Q: How does a binder grip a mostly helical surface where oily side chains lie among charged ones, many of them acidic? The target is a multiphosphoryl transfer protein from Lentisphaerota, and the binder is a nanobody.

Target: MSKTTSGIFEIINERGFHARPASLFVQQACVFDSKITVRNEATGDHADGKSLMSLLMLAAARGTKLTIVAEGTDAEEALQFLGEMIAKGFDEE

Starting nanobody: EVQLLESGGGLVQAGDSLRLSCAASGRTSSITAMGWFRQAPGKEREFVAAIRWLGGWTYYADSVKGRFTISRDNAKNTVYLQMNSLKPEDTAIYYCAADDSFRSPRPRKPSDFDYWGQGTQVTVSS

Predicted starting complex, target first:
Amino acid sequence: MSKTTSGIFEIINERGFHARPASLFVQQACVFDSKITVRNEATGDHADGKSLMSLLMLAAARGTKLTIVAEGTDAEEALQFLGEMIAKGFDEE
Amino acid sequence: EVQLLESGGGLVQAGDSLRLSCAASGRTSSITAMGWFRQAPGKEREFVAAIRWLGGWTYYADSVKGRFTISRDNAKNTVYLQMNSLKPEDTAIYYCAADDSFRSPRPRKPSDFDYWGQGTQVTVSS
């Protein structure tokens, strides 16, 4: 059964949501069947979590809060993994 | 700089249960997933089970689903493999593995893991 779930996560790595974190996010988001939407809470801009260009256009710097919405049969699994990656700063300092 | 130490292997009879443990030490705060692989003589190392460290999602090879259970104890930095209804074909060296780099949301390949233990032998006699 399809589910919609969401969470809010803060960018903590020094350089923010630049090309490397965005590419990693897309690569991992594409493993899940769920639709993934990312909202920059500072600007109100939305992005397709499976589109590199869409994510880069968010221009989310360190300290920016992102709302991630996942919709699909694996939505909870997707949200937890993607949120965890953000919470650990994309393994960057 | 994560070290993994397996324990709990041994010789058992078909139908028995056995519980493997893998204690992680070193930079354990970096661990994102842990898992178990096994290698029988003359065969390639094969996936058994994995668990994501935060969130606790688990993944199993089809050959062990319903018989084996992977679990974790965050306080001890330890992952367990409970093996029930053991069969002679489960005989293998069992290796613990850990990932610290978010290599896969659903880890199942040796390339999804950075660190490996030395292995513990499980022998199931008929």

A: It has to cover the oily groups while giving nearby charges partners or access to water. All structures and outcomes here are computed, not measured, with each substitution's effect inferred from a predicted interface. Numbering is sequential along each chain, without an antibody scheme.

Q: With W57F in the nanobody's CDR2, does it become less sticky than the starting design, our current lead?

A: No, it is predicted to be about equally sticky, so the lead stands. Phenylalanine rests against the target's Glu76, Glu77 and Gln80 as tryptophan does, suggesting that one ring suffices. Binder Arg52 trades a hydrogen bond to the target's Glu77 backbone for a salt bridge with Glu84.

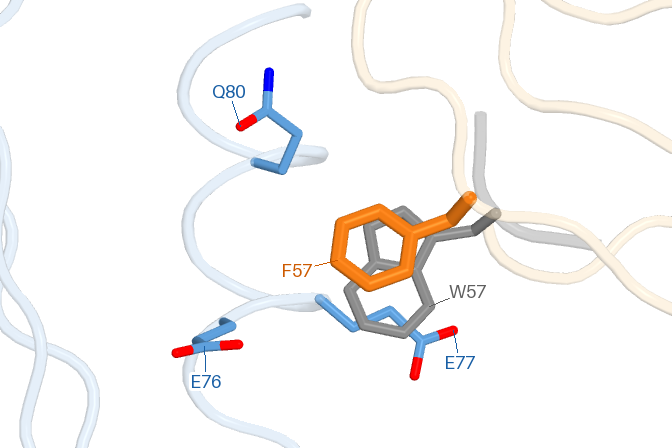
W57F beside target Glu76, Glu77 and Gln80, with the old side chain gray, the new orange and target residues blue. Only one of the repeated predictions is pictured each time, with dashes for its possible hydrogen bonds; the discussion ignores those that don't recur across predictions.

Q: Does binding survive Y59N/R106W intact?

A: No, predicted binding weakens sharply, and the nanobody cannot be placed reliably. In the lead, Tyr59 of CDR2 hydrogen-bonds to target Glu77, while Arg106 of CDR3 lies against target Phe32 and forms salt bridges with Asp74 and Glu77. Shortening one and neutralizing the other could both hurt.

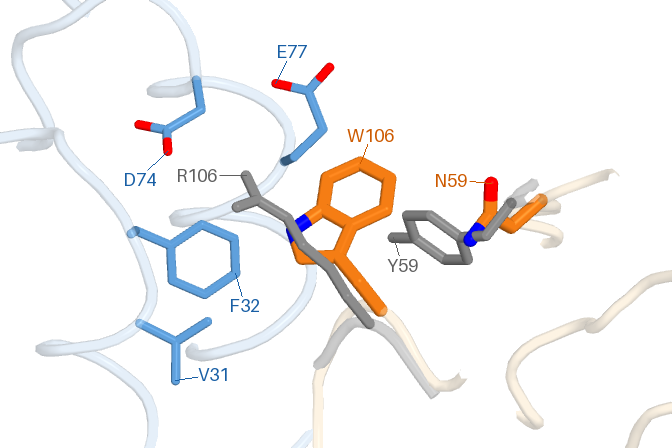
Y59N/R106W with target Val31, Phe32, Asp74 and Glu77.

Q: Tell me what P105A, in CDR3, does to affinity.

A: It leaves predicted affinity essentially unchanged and is not kept. Alanine retains proline's contacts with target Val31, Phe32 and Phe81. Its backbone, now with an amide hydrogen, bonds to target Gln28, though without an evident net benefit.

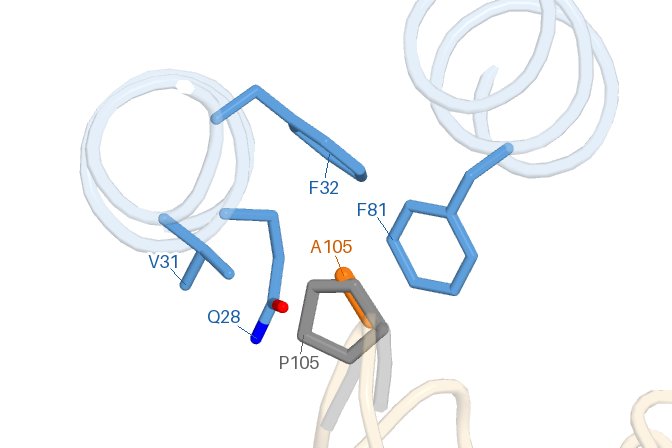
P105A with target Gln28, Val31, Phe32 and Phe81.

Q: Which direction does binding move with P105T?

A: Steeply downward in the prediction, with no dependable pose. Since alanine is tolerated, losing proline's ring is an unlikely cause. Threonine's branched, polar side chain may fit poorly against the target's oily Val31, Phe32 and Phe81.

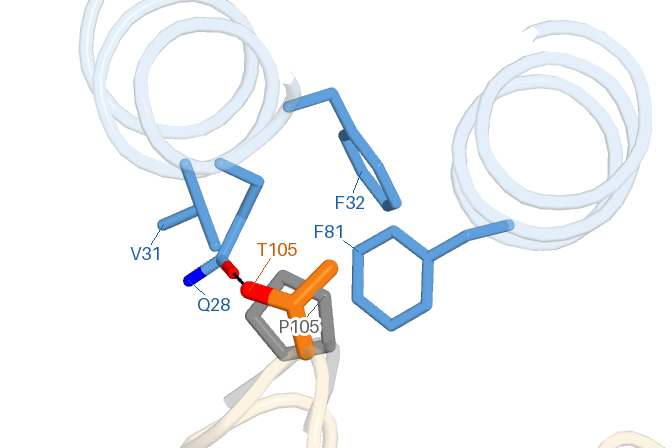
P105T with target Gln28, Val31, Phe32 and Phe81.

Q: Relative to the current lead, is Y59D tighter or looser?

A: Far looser, as modelled, and its position is uncertain. Aspartate gives up the ring and hydroxyl that meet target Glu77, and probably repels that carboxylate.

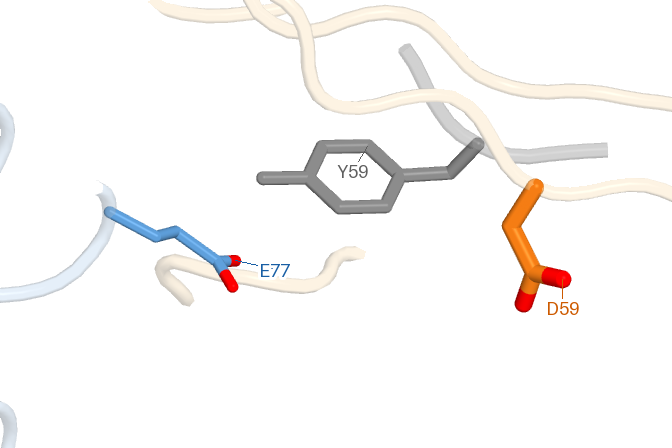
Y59D with target Glu77.

Q: Imagine a version differing only by R103I/R106T. How would its affinity compare?

A: Much lower affinity is expected, with no convincing complex. Binder Arg103 only grazes target Gln28, so losing Arg106's salt bridges is the likelier cause, though the two are not separated.

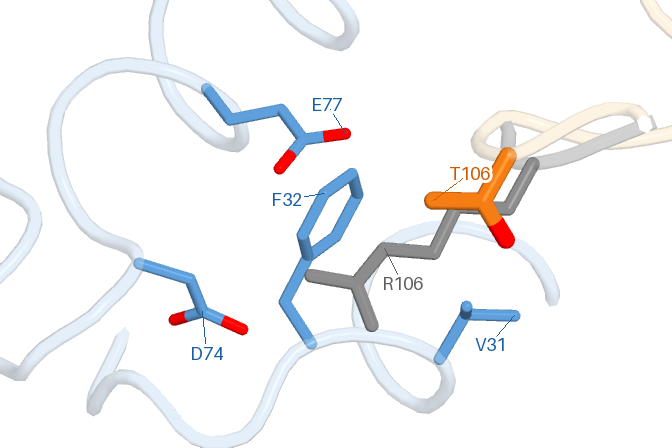
R106T with target Val31, Phe32, Asp74 and Glu77.

Q: With F102M in CDR3, does the binder become less sticky?

A: No, it is predicted to be stickier, and becomes the current lead. Methionine touches the same target residues, Phe81, Glu84, Met85 and Lys88, while a backbone hydrogen bond to Gln28 disappears. The contacts don't explain the gain, but a flexible chain may fit better than a rigid ring.

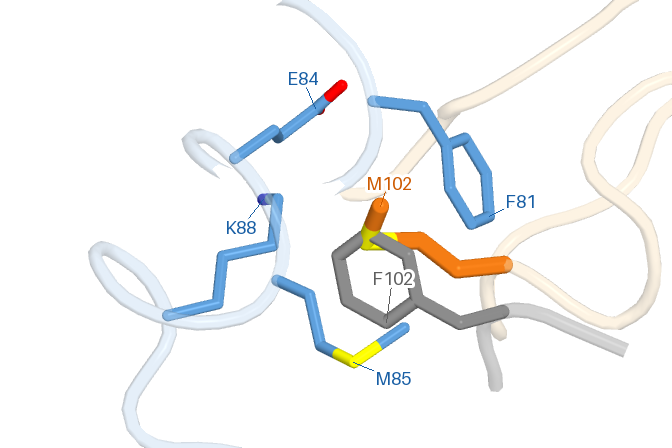
F102M with target Phe81, Glu84, Met85 and Lys88.

Q: Does binding survive T32V/W57F/P105T intact?

A: No, it falls heavily in the prediction, leaving no trustworthy pose. Binder Thr32, in CDR1, only brushes target Glu84 and Lys88, and W57F was neutral alone. Suspicion falls on P105T, already damaging by itself.

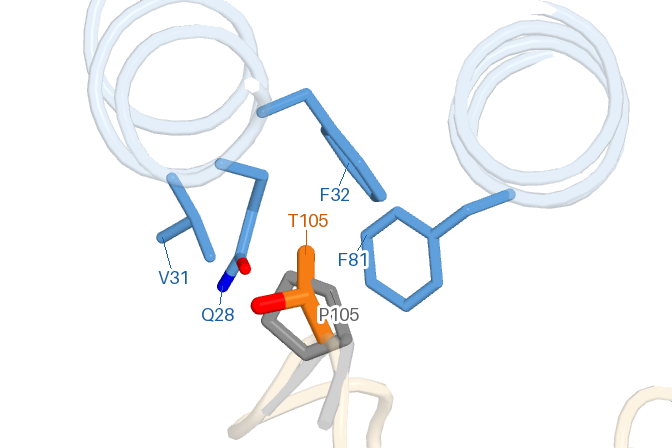
P105T with target Gln28, Val31, Phe32 and Phe81.

Q: What does L54Q/P105A do to affinity?

A: It raises predicted affinity, and both substitutions join the lead. In CDR2, Gln54 keeps leucine's contact with target Glu84 but leaves Gln80, which now hydrogen-bonds to binder Arg52. Ala105 again bonds to target Gln28 through its backbone. Glutamine may suit its polar surroundings better than leucine, but neither change is isolated on this lead.

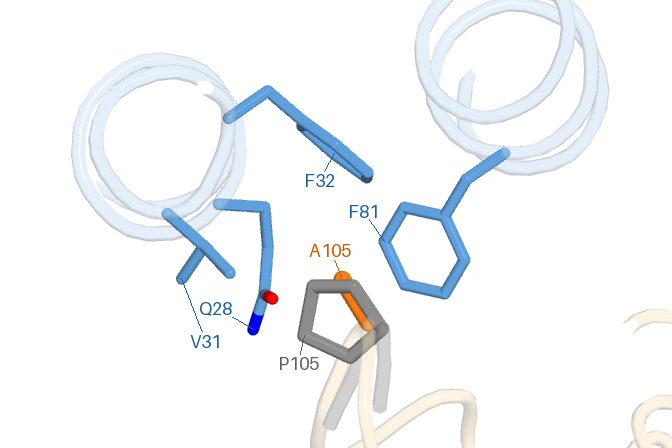
P105A with target Gln28, Val31, Phe32 and Phe81.

Q: Which way does binding move with W57F on this lead?

A: Nowhere much; the prediction stays flat and the lead is unchanged. The smaller ring keeps target Glu76 and Glu77 and adds Gln80, so the two aromatics again look interchangeable.

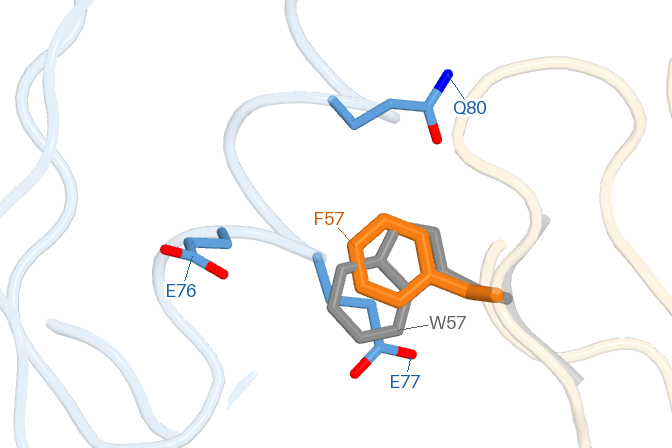
W57F with target Glu76, Glu77 and Gln80.

Q: Is Y59K/S101N/R103K tighter or looser than the current lead?

A: Much looser, by prediction. In CDR3, Asn101 skims target Asp91 as serine does, and Lys103 preserves a backbone bond to target Gln28. Lys59, however, loses hold of target Glu77, and other CDR2 contacts slip. An opposite charge apparently cannot replace tyrosine's fit.

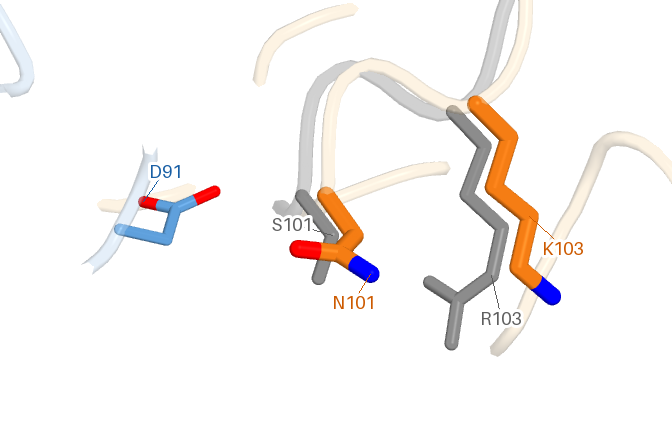
S101N and R103K with target Asp91.

Q: Suppose the only differences are G55F/Y59E/A105V. How would affinity compare?

A: It is computed to be far lower, with no settled pose. Glu59 would face the like charge of target Glu77, Val105 is branched like threonine, and Phe55 adds bulk near target Gln80. Any of these could contribute.

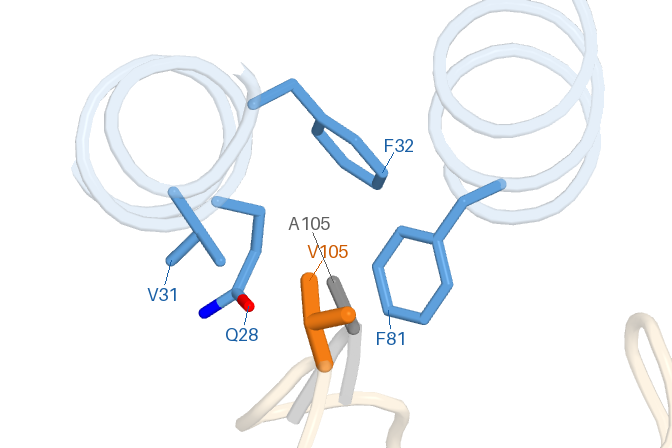
A105V with target Gln28, Val31, Phe32 and Phe81.

Q: Does S104F/A105F make the binder less sticky?

A: Yes, far less in the model, which finds no reliable placement. Binder Ser104 lightly touches target Gln28 and Phe81, and Ala105 sits against Phe32 and Phe81. Two added rings probably crowd this patch, however oily it is.

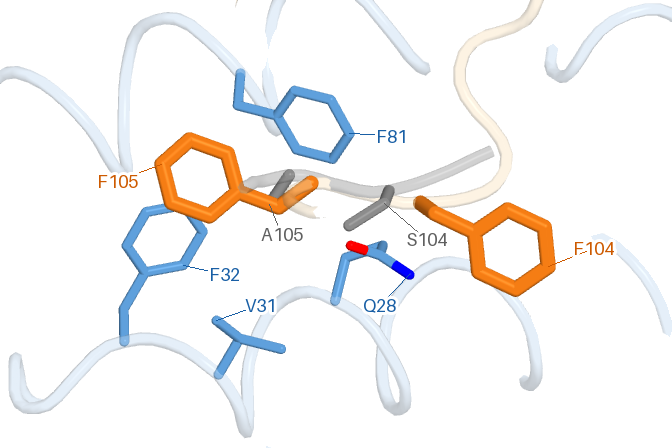
S104F/A105F with target Gln28, Val31, Phe32 and Phe81.

Q: Does binding survive M102F intact?

A: No, it is predicted to weaken, so Met102 stays. Phenylalanine touches the same target residues and regains the backbone bond to Gln28, yet fares worse. The preference for methionine thus holds in both directions, perhaps through shape.

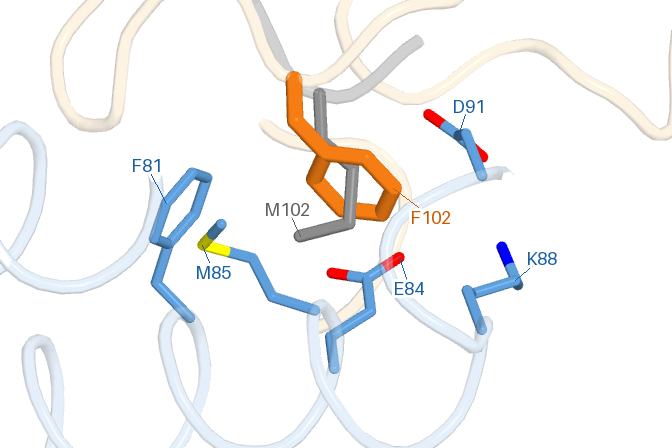
M102F with target Phe81, Glu84, Met85, Lys88 and Asp91.

Q: Tell me what G55F/Y59F/R106D does to affinity.

A: It lowers predicted affinity greatly, and no credible pose emerges. Asp106 would replace salt bridges to target Asp74 and Glu77 with repulsion. Phe59 also lacks the hydroxyl that bonds to Glu77, and Phe55 adds bulk, so blame cannot be assigned.

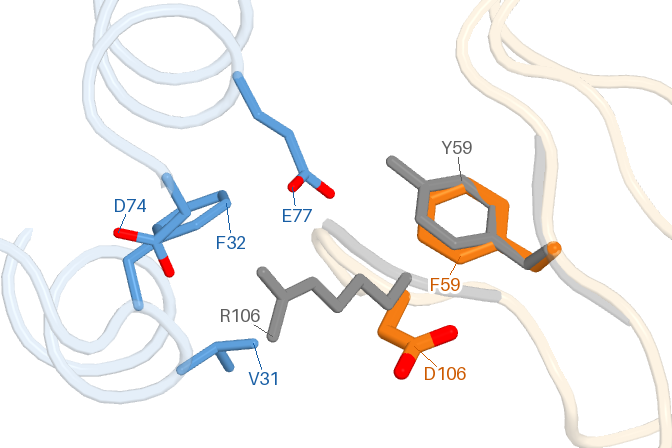
Y59F and R106D, laid onto the lead's pose, with target Val31, Phe32, Asp74 and Glu77.

Q: Which direction does binding move with R52K/S104Q?

A: Sharply downward, as computed. Binder Arg52 lies on target Phe81 and hydrogen-bonds to Gln80 and the Glu77 backbone, whereas lysine merely grazes Phe81. Binder Gln104 stays as peripheral as serine. Arginine's flat, multi-donor tip may therefore matter beyond its charge.

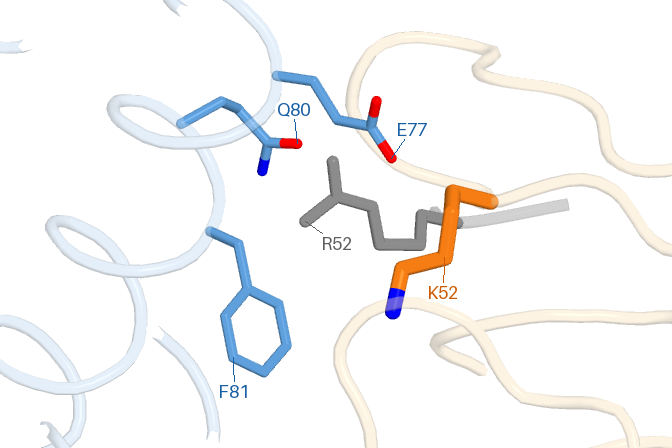
R52K with target Glu77, Gln80 and Phe81.

Q: Against the current lead, is S101H/R103E/A105M tighter or looser?

A: Predicted to be far looser, with no dependable arrangement. Methionine may overfill Ala105's place against target Phe32 and Phe81. Glu103 also reverses a charge near target Gln28, and His101 adds size near Asp91, so the cause is unresolved.

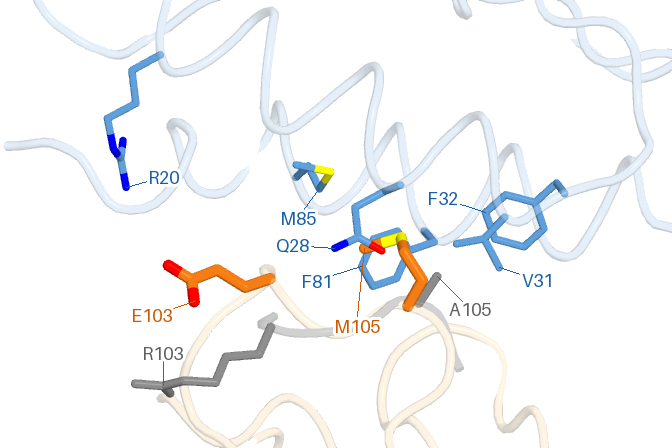
R103E and A105M, laid onto the lead's pose, with target Arg20, Gln28, Val31, Phe32, Phe81 and Met85.

Q: Imagine changing only G55S/W57F/D99T. How would affinity compare?

A: Higher affinity is predicted, and all three enter the lead. Ser55 rests on target Gln80, which glycine hardly reaches, and Phe57 keeps Glu76 and Glu77. Binder Met102 gains packing and a backbone bond with target Asp91, while binder Arg52 loses its bond to Gln80. Position 99 of CDR3 makes no stable contact either way, though shedding its negative charge might help near an acidic surface. No single change can be credited.

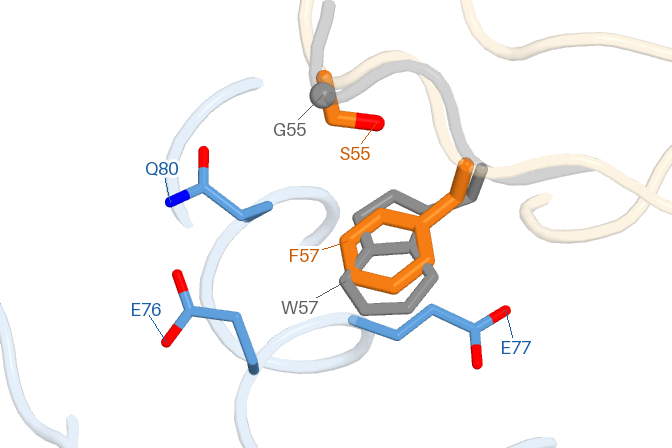
G55S and W57F with target Glu76, Glu77 and Gln80.

Q: With R106I, does the binder become less sticky?

A: Yes, much less in the prediction, so Arg106 stays. Isoleucine keeps contact with target Val31 but loses Phe32 and the salt bridges to Asp74 and Glu77. Oiliness alone appears insufficient here.

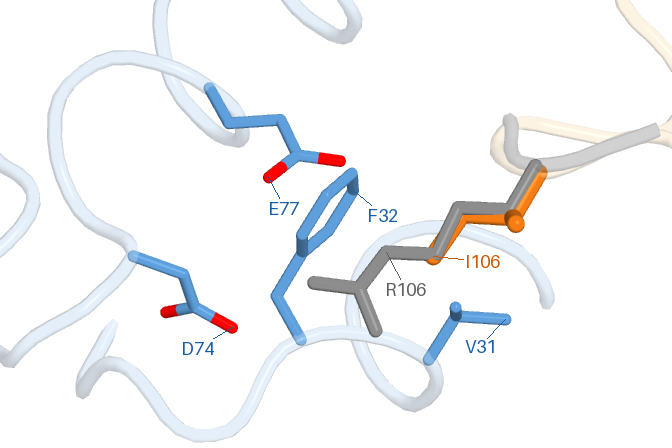
R106I with target Val31, Phe32, Asp74 and Glu77.

Q: Which design comes out best overall?

A: The one carrying L54Q/G55S/W57F/D99T/F102M/P105A. It is predicted to bind far better than the start, with a confidently modelled interface.

Final nanobody: EVQLLESGGGLVQAGDSLRLSCAASGRTSSITAMGWFRQAPGKEREFVAAIRWQSGFTYYADSVKGRFTISRDNAKNTVYLQMNSLKPEDTAIYYCAATDSMRSARPRKPSDFDYWGQGTQVTVSS

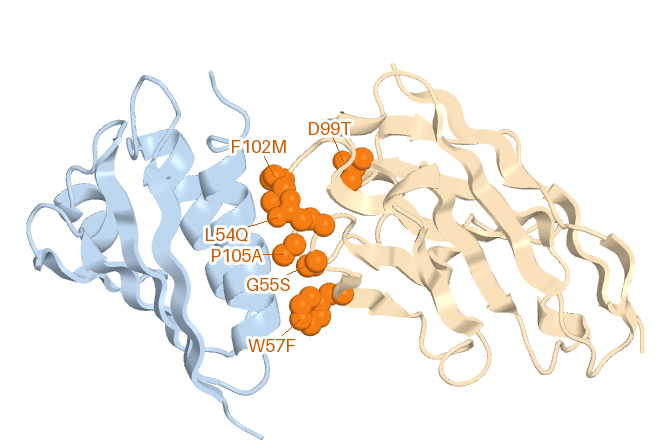
The final complex, with the target pale blue, the binder pale orange and side chains differing from the start as orange spheres.

Q: What does this target want from a binder?

A: The predictions favor arginine at binder position 106, spanning the target's oily Val31 and Phe32 and acidic Asp74 and Glu77, and tyrosine at 59, packing and hydrogen-bonding with Glu77. They favor methionine over phenylalanine at 102, against target Phe81, Glu84, Met85 and Lys88, and compact alanine or proline at 105, against Phe32 and Phe81. Either tested aromatic serves at 57. Arginine at 52, glutamine at 54, serine at 55 and threonine at 99 are supported only by combined changes.

The predictions argue against acids facing target Glu77, against removing the charge at binder position 106, and against threonine at 105, where other branched or bulky residues also look unpromising.